# Reading a minibinder interface with ribosomal protein L33

The target is 50S ribosomal protein L33 from Pseudomonadota.

Target sequence: MADKIVIMLLNLNLERPTTLGAPFFQATVAAVMDLEVEMYFAGDSAKLLIRGVAETIHPGTAHEKSVYSFMQDAHEAGCRFFACAGAMEEHGLTLDNAIPQLDGVHGGGTFIGEVIEDHVVTLTY

Starting binder: GEEERREFREFAKMAKRIMRQYTMAEKKERNHLLMRNYAELAPKEDPRTALMLAFERMEEQVRAQ

Backbone model:
């Protein structure tokens, strides 16, 4: 039985904001279910980890709830956020300009090492 | 707003703590009820409210067993 979910955020399109809330809400649901949740920010998704970016993006019809609000919910529920190192360099993300919820930086191989475990379920966005 | 977001975050911490006390088999049953309740509420409520109500309903259902 799985007790951990690893989420890869590879293909998020920040220009289509309606798609950006769901991964974080789903992560929050998983955390409420007492699953261990890790989220890896790759590609353009890493931009969400730069301070000020996610606060300006509103995924739903309720314009008061930013993508950052969904990210805060997920992290406060216990989800861990990891930036892929290549994506950091590509987008100018640094430890100095990152949101406080960034828990670590990992190379691409780390994701594979986790997702091959029998107790891990993976989701890719 | 800000107060509603804080209430949801406190709910999420409390819910996780409650669920952690159960065995894997017990969590499986409770999470099944939780998600069934959520599916019924999600069309009628915003997602945060639906999840909180679904969790409360799940606790009532378990208590009634």
């Amino acid at each position: 039985m799985a007790d951990k979910i690893v989420i890869m955020l590879l293909n998020l399109n920040l220009e289509r904001p309606t798609t950006l809330g769901a991964p974080f809400f789903q992560a929050t649901v998983a955390a409420v279910m007492d699953l261990e949740v890790e989220m890896y920010f790759a590609g353009d998704s890493a931009k969400l980890l730069i301070r000020g970016v996610a606060e300006t993006i509103h995924p739903g019809t309720a314009h008061e709830k930013s993508v950052y609000s969904f990210m805060q919910d997920a992290h406060e529920a216990g989800c861990r956020f990891f930036a892929c190192a290549g994506a950091m360099e590509e987008h100018g993300l640094t430890l100095d300009n990152a949101i406080p919820q960034l828990d670590g930086v990992h190379g691409g191989g780390t994701f594979i090492g986790e997702v091959i475990e029998d107790h891990v379920v993976t989701l890719t966005y | 707003g800000e107060e509603e977001r804080r209430e949801f975050r406190e709910f999420a911490k409390m819910a996780k703590r409650i669920m952690r006390q159960y065995t894997m088999a017990e969590k499986k049953e409770r999470n099944h009820l939780l998600m069934r309740n959520y599916a019924e509420l999600a069309p009628k409520e915003d997602p945060r409210t639906a999840l909180m109500l679904a969790f409360e309903r799940m606790e009532e259902q378990v208590r009634a067993q």

None of these binders was made or assayed, so every structure and outcome is a prediction.

## Contacts with the target's charged side chains and N-terminus

The first mutant combines R9Y and R20Y in the binder's helix 1, and its predicted affinity is lower. In the starting design, R9 rests against target E76 and R20 forms a salt bridge with target D34. With the tyrosines, the binder cannot be placed reliably. Removing two positive charges beside acidic residues is a plausible cause, though their effects cannot be separated. The starting design remains the incumbent, the best so far and the parent of the next mutant.

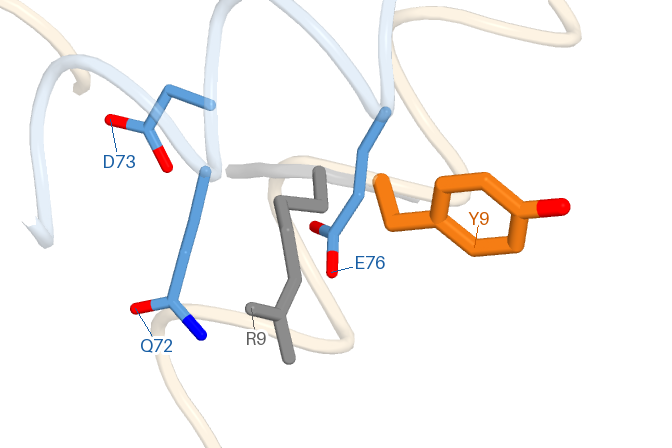
R9Y near target Q72, D73 and E76, with the old side chain gray, the new one orange and the target's residues blue. Only one of the repeated predictions is pictured each time, with dashes for its possible hydrogen bonds; the description keeps to bonds found in a majority of the models.

Pairing F8L in helix 1 with D46G in a binder loop is predicted to be very harmful. The F8 ring lies against target T28 and D73, while D46 pairs with target K65. The mutant has no dependable bound arrangement. Leucine offers less surface than the ring, and glycine gives up a charge while loosening the backbone, so either could be responsible.

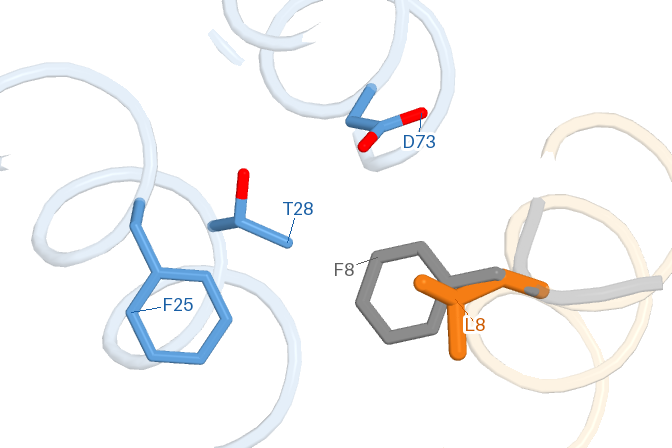
F8L, with the mutant laid onto the earlier design's pose, beside target F25, T28 and D73.

M24L, in helix 2, leaves predicted affinity about the same. Methionine leans on target M1, which the shorter leucine only grazes, while binder M19 gains contact with target M33 and D34. The changes may offset each other, or the contact at the target's terminus may matter little. The incumbent stays.

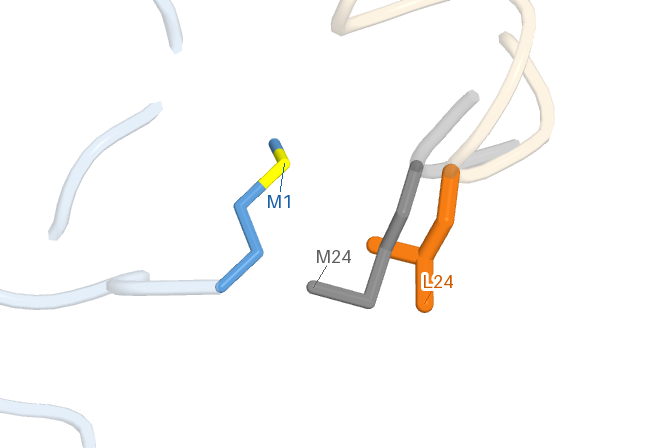
M24L beside target M1.

## Around target V32 and E76

With K13R in helix 1 and F55R in helix 3, the modelled interface deteriorates sharply. K13 makes a salt bridge to target E76, and F55 covers target V32; the mutant finds no convincing placement. K13R preserves the charge, whereas F55R puts a charged group against a hydrocarbon side chain. That makes F55R the likelier culprit, although this pair cannot establish it.

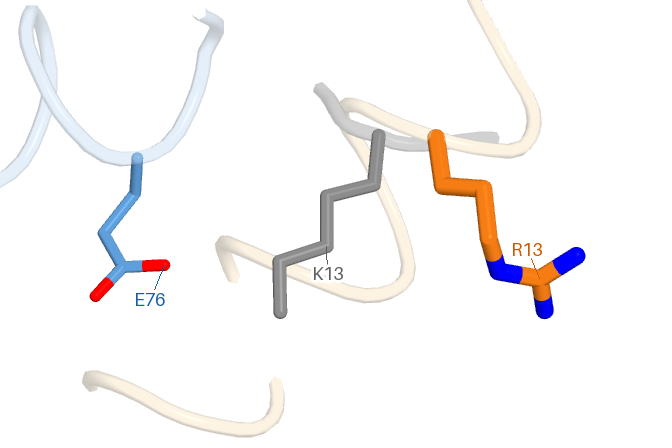
K13R beside target E76.

F11L, alone in helix 1, is far inferior by the score. F11 only brushes target V32, yet with leucine the binder's position becomes uncertain. So light a contact does not explain the loss. The ring may support the binder's own helical packing.

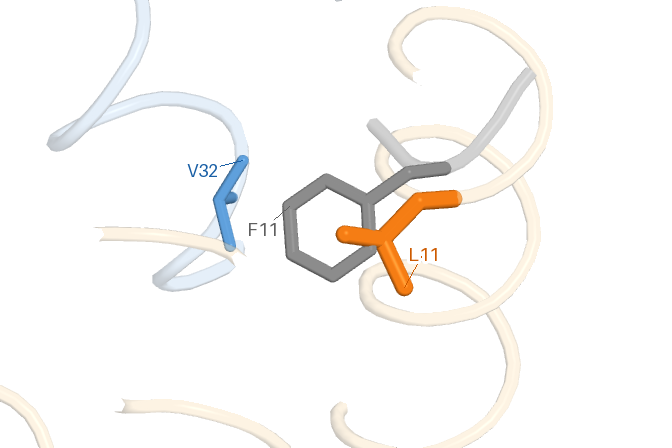
F11L beside target V32.

## The surface around target T28, D73 and A77

F8W is predicted to be helpful, and this mutant becomes the incumbent. Tryptophan keeps the contacts with target T28 and D73, reaches E76, and donates a hydrogen bond to the D73 backbone. Its larger ring system and its NH group, which phenylalanine lacks, probably account for the gain. Elsewhere, binder R5 gains a salt bridge to target E76 and binder M19 meets target M33, while binder R48 loses its hydrogen bond to target S69.

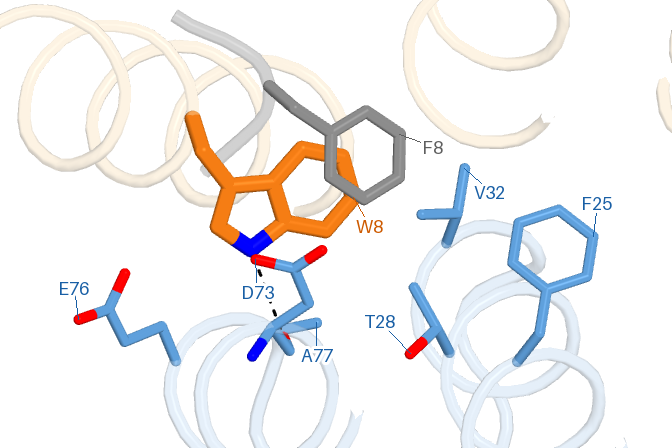
F8W among target F25, T28, V32, D73, E76 and A77.

R48M, in helix 3, makes no real difference by the score. Arginine forms a salt bridge with target D73 but also sits near the like charge of target K65. Methionine replaces both interactions with packing against target F25, T28 and D73, and binder R5 loses its bridge to target E76. The exchange seems roughly even, and the incumbent keeps R48.

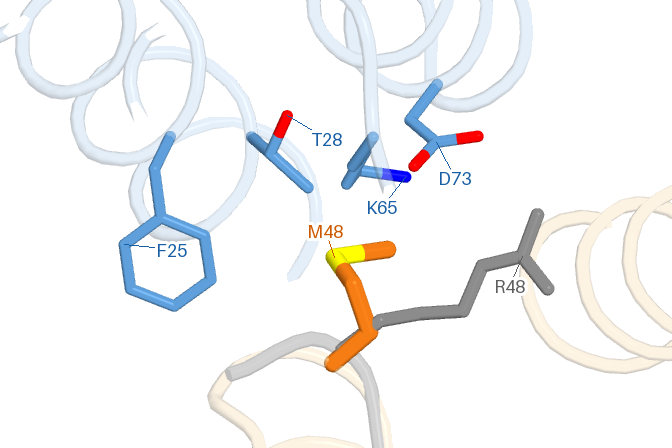
R48M near target F25, T28, K65 and D73.

Predicted affinity is much lower with A12K in helix 1. Alanine fits against target A77, whereas lysine reaches to target T28 and forms salt bridges with D73 and E76. Meanwhile binder R5 loses its bridges to those same acids, and binder W8 hydrogen-bonds to the side chain of target D73 instead of its backbone. The lysine appears to compete for partners already in use, so its new bridges need not add anything.

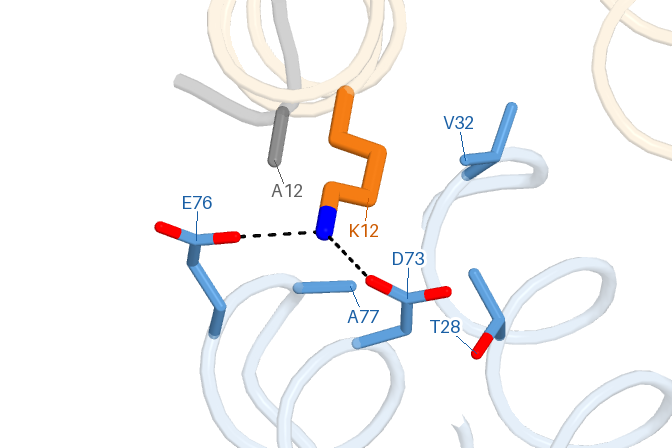
A12K among target T28, V32, D73, E76 and A77.

R48L is predicted to be harmless but brings no advantage, and is not kept. Leucine touches target D73 without the salt bridge or the repulsion from target K65. Binder F11 also slips off target V32, and binder N31 loses its hydrogen bond to the target M33 backbone. Taken with R48M, this suggests that the charge at position 48 is dispensable.

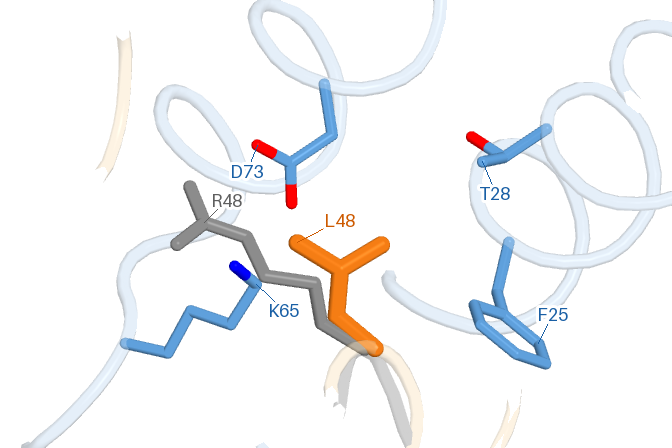
R48L near target F25, T28, K65 and D73.

Combining W8P in helix 1 with N31A in helix 2 makes the modelled interface deteriorate severely. W8 and N31 each supply packing and a hydrogen bond to the target's backbone, at D73 and M33 respectively. Neither new side chain can donate such a bond, and proline also tends to break helices. No reliable complex emerges, and the blame cannot be divided.

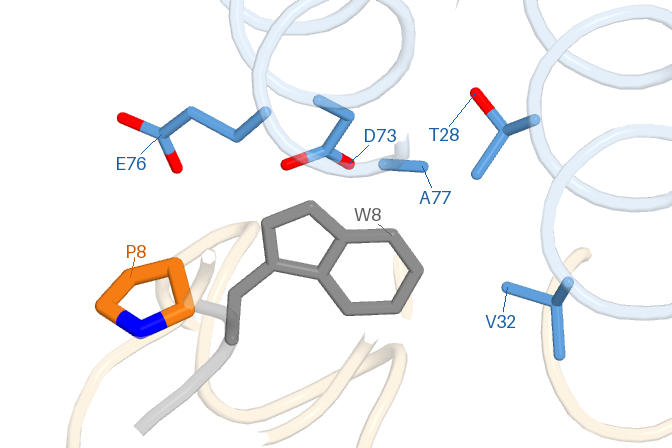
W8P among target T28, V32, D73, E76 and A77.

## The target's stretch from F25 to D34

Y38W, in helix 2, is superior by the score and joins W8 in the incumbent. Both tyrosine and tryptophan lie against target F25, though the broader ring may cover it better. Further away, binder K16 gains packing with target A31 and D34, as does binder R20 with D34, while binder K27, N31 and L51 give up some contact. The benefit could therefore be local or come from a small shift in how the binder sits.

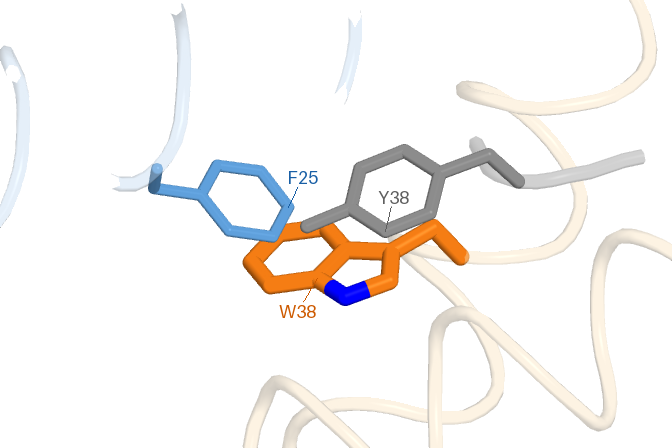
Y38W beside target F25.

The helix 3 substitution L51N is predicted to be very harmful. Leucine nestles against target V29, and with asparagine there is no trustworthy binding pose. The two side chains are similar in size, so polarity is the likely problem: an amide is costly to bury against a valine side chain, which offers no hydrogen-bond partner.

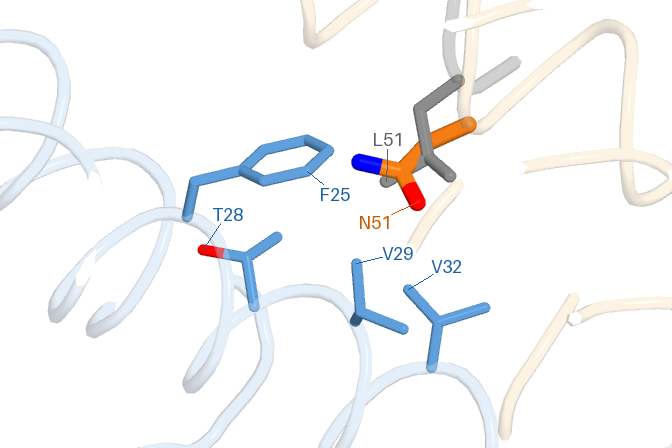
L51N near target F25, T28, V29 and V32.

F55A gives a much lower predicted affinity. Phenylalanine covers target V32, but alanine makes no lasting contact. Binder F11 also loses target V32, and binder M35 loses target F25. Since no charge is introduced, removing the ring is apparently enough to disrupt this hydrophobic patch, which also fits the earlier mutant containing F55R.

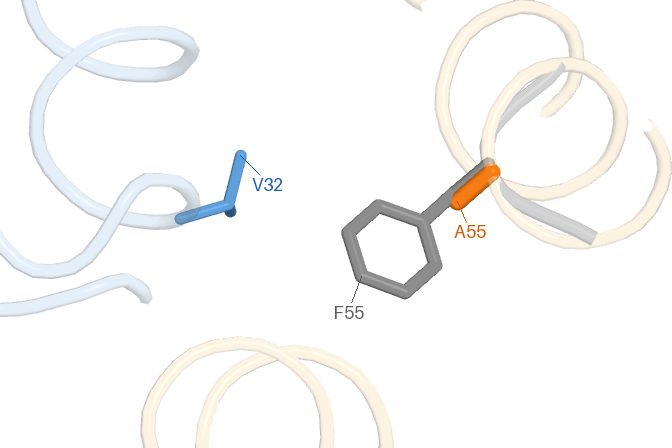
F55A beside target V32.

A mutant carrying R20M in helix 1 and R30K in helix 2 is far inferior by the score. R20 has a salt bridge with target D34, which methionine hardly reaches. R30 only skims target M33, and lysine makes no steady contact. Binder K16 also loses its hold on target A31 and D34, and new contacts from binder M19, N31 and M35 do not compensate. The lost charge pair is the more obvious explanation, but neither substitution is tried alone.

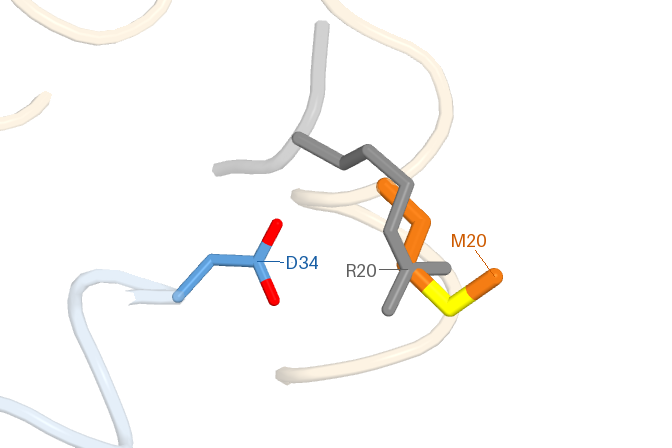
R20M beside target D34.

## Binder helix 1 along target Q72 to A77

With R5P, the modelled interface deteriorates greatly. The incumbent's R5 bridges target D73 and E76, and the proline mutant cannot be positioned with any certainty. Proline removes the charge and may also distort the beginning of helix 1.

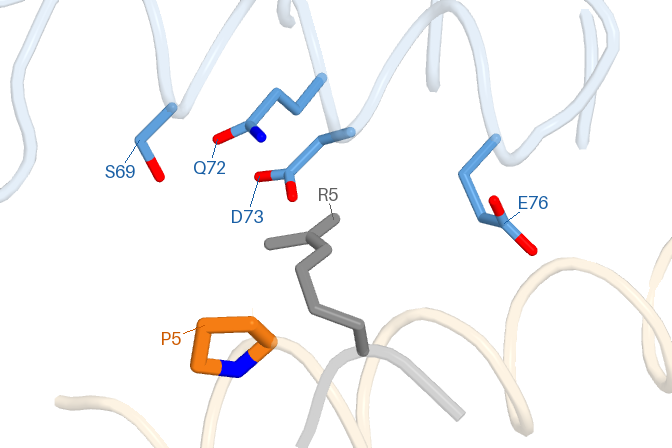
R5P near target S69, Q72, D73 and E76.

W8F restores the starting residue, and predicted affinity is far lower. Phenylalanine still meets target T28 and D73, but loses E76 and the hydrogen bond to the D73 backbone. Binder K16, M19 and R20 also lose packing around target M33 and D34, despite some gains nearby. Comparisons in both directions now favor tryptophan, although the size of the effect differs between the two backgrounds.

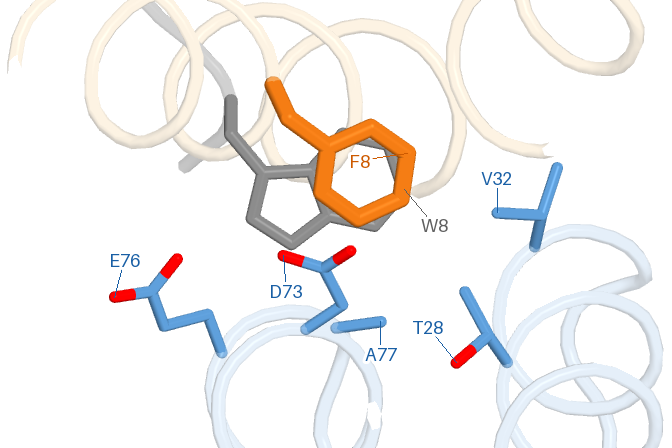
W8F among target T28, V32, D73, E76 and A77.

R5N is predicted to be harmful, though less so than R5P. The short, neutral asparagine gives up the bridges to target D73 and E76 and finds no stable partner. A new contact between binder A15 and target V32 does not make up for this. Both substitutions suggest that arginine's charge and reach matter, with proline probably adding a backbone penalty.

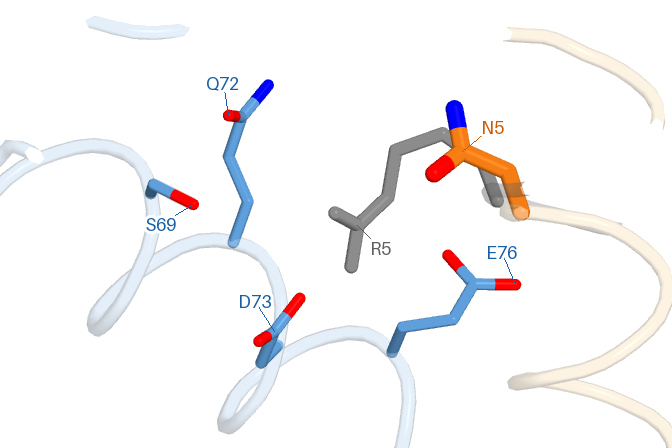
R5N near target S69, Q72, D73 and E76.

When A12V in helix 1 comes with E45Y in a binder loop, the modelled interface improves, and both enter the incumbent. Valine keeps alanine's contact with target A77 and may fill the space more fully, without competing for acidic partners as lysine appears to. Neither residue at binder position 45 has a steady target contact, and binder K16 loses its packing against target A31. The contacts point toward valine, but an indirect effect of E45Y cannot be excluded.

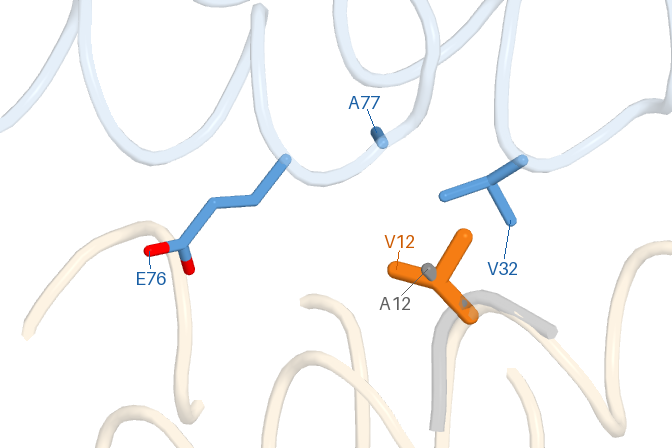
A12V near target V32, E76 and A77.

## The whole interface

The best design carries F8W, A12V, Y38W and E45Y. Its predicted affinity is far higher than that of the starting design, and its interface is modelled with confidence.

Final binder: GEEERREWREFVKMAKRIMRQYTMAEKKERNHLLMRNWAELAPKYDPRTALMLAFERMEEQVRAQ

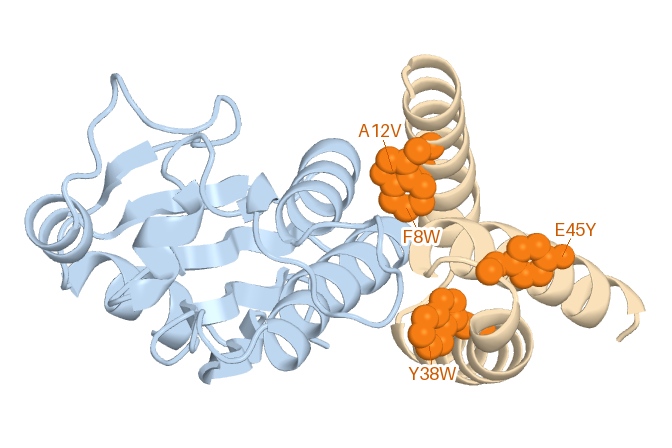
The whole final complex, with the target pale blue, the binder pale orange and the side chains that differ from the start as orange spheres.

The predictions favor a binder that covers the target's nonpolar surface with large hydrophobic side chains: W38 on target F25, L51 on target V29, and F55 and F11 at target V32. At binder position 8 they favor tryptophan, which both packs against target T28, D73 and E76 and hydrogen-bonds to the backbone. Binder position 12 suits a compact nonpolar residue facing target A77.

Around this core, they favor long, positively charged side chains opposite the target's acids, most clearly R5 near target E76 and, less certainly, R9 near target E76 and R20 near target D34. Binder positions 24 and 48 tolerate the hydrophobic replacements tried. The changes to avoid, by these predictions, are smaller side chains at binder positions 8, 11 and 55, a polar residue at 51, lysine at 12, loss of the arginine at 5, and proline in helix 1.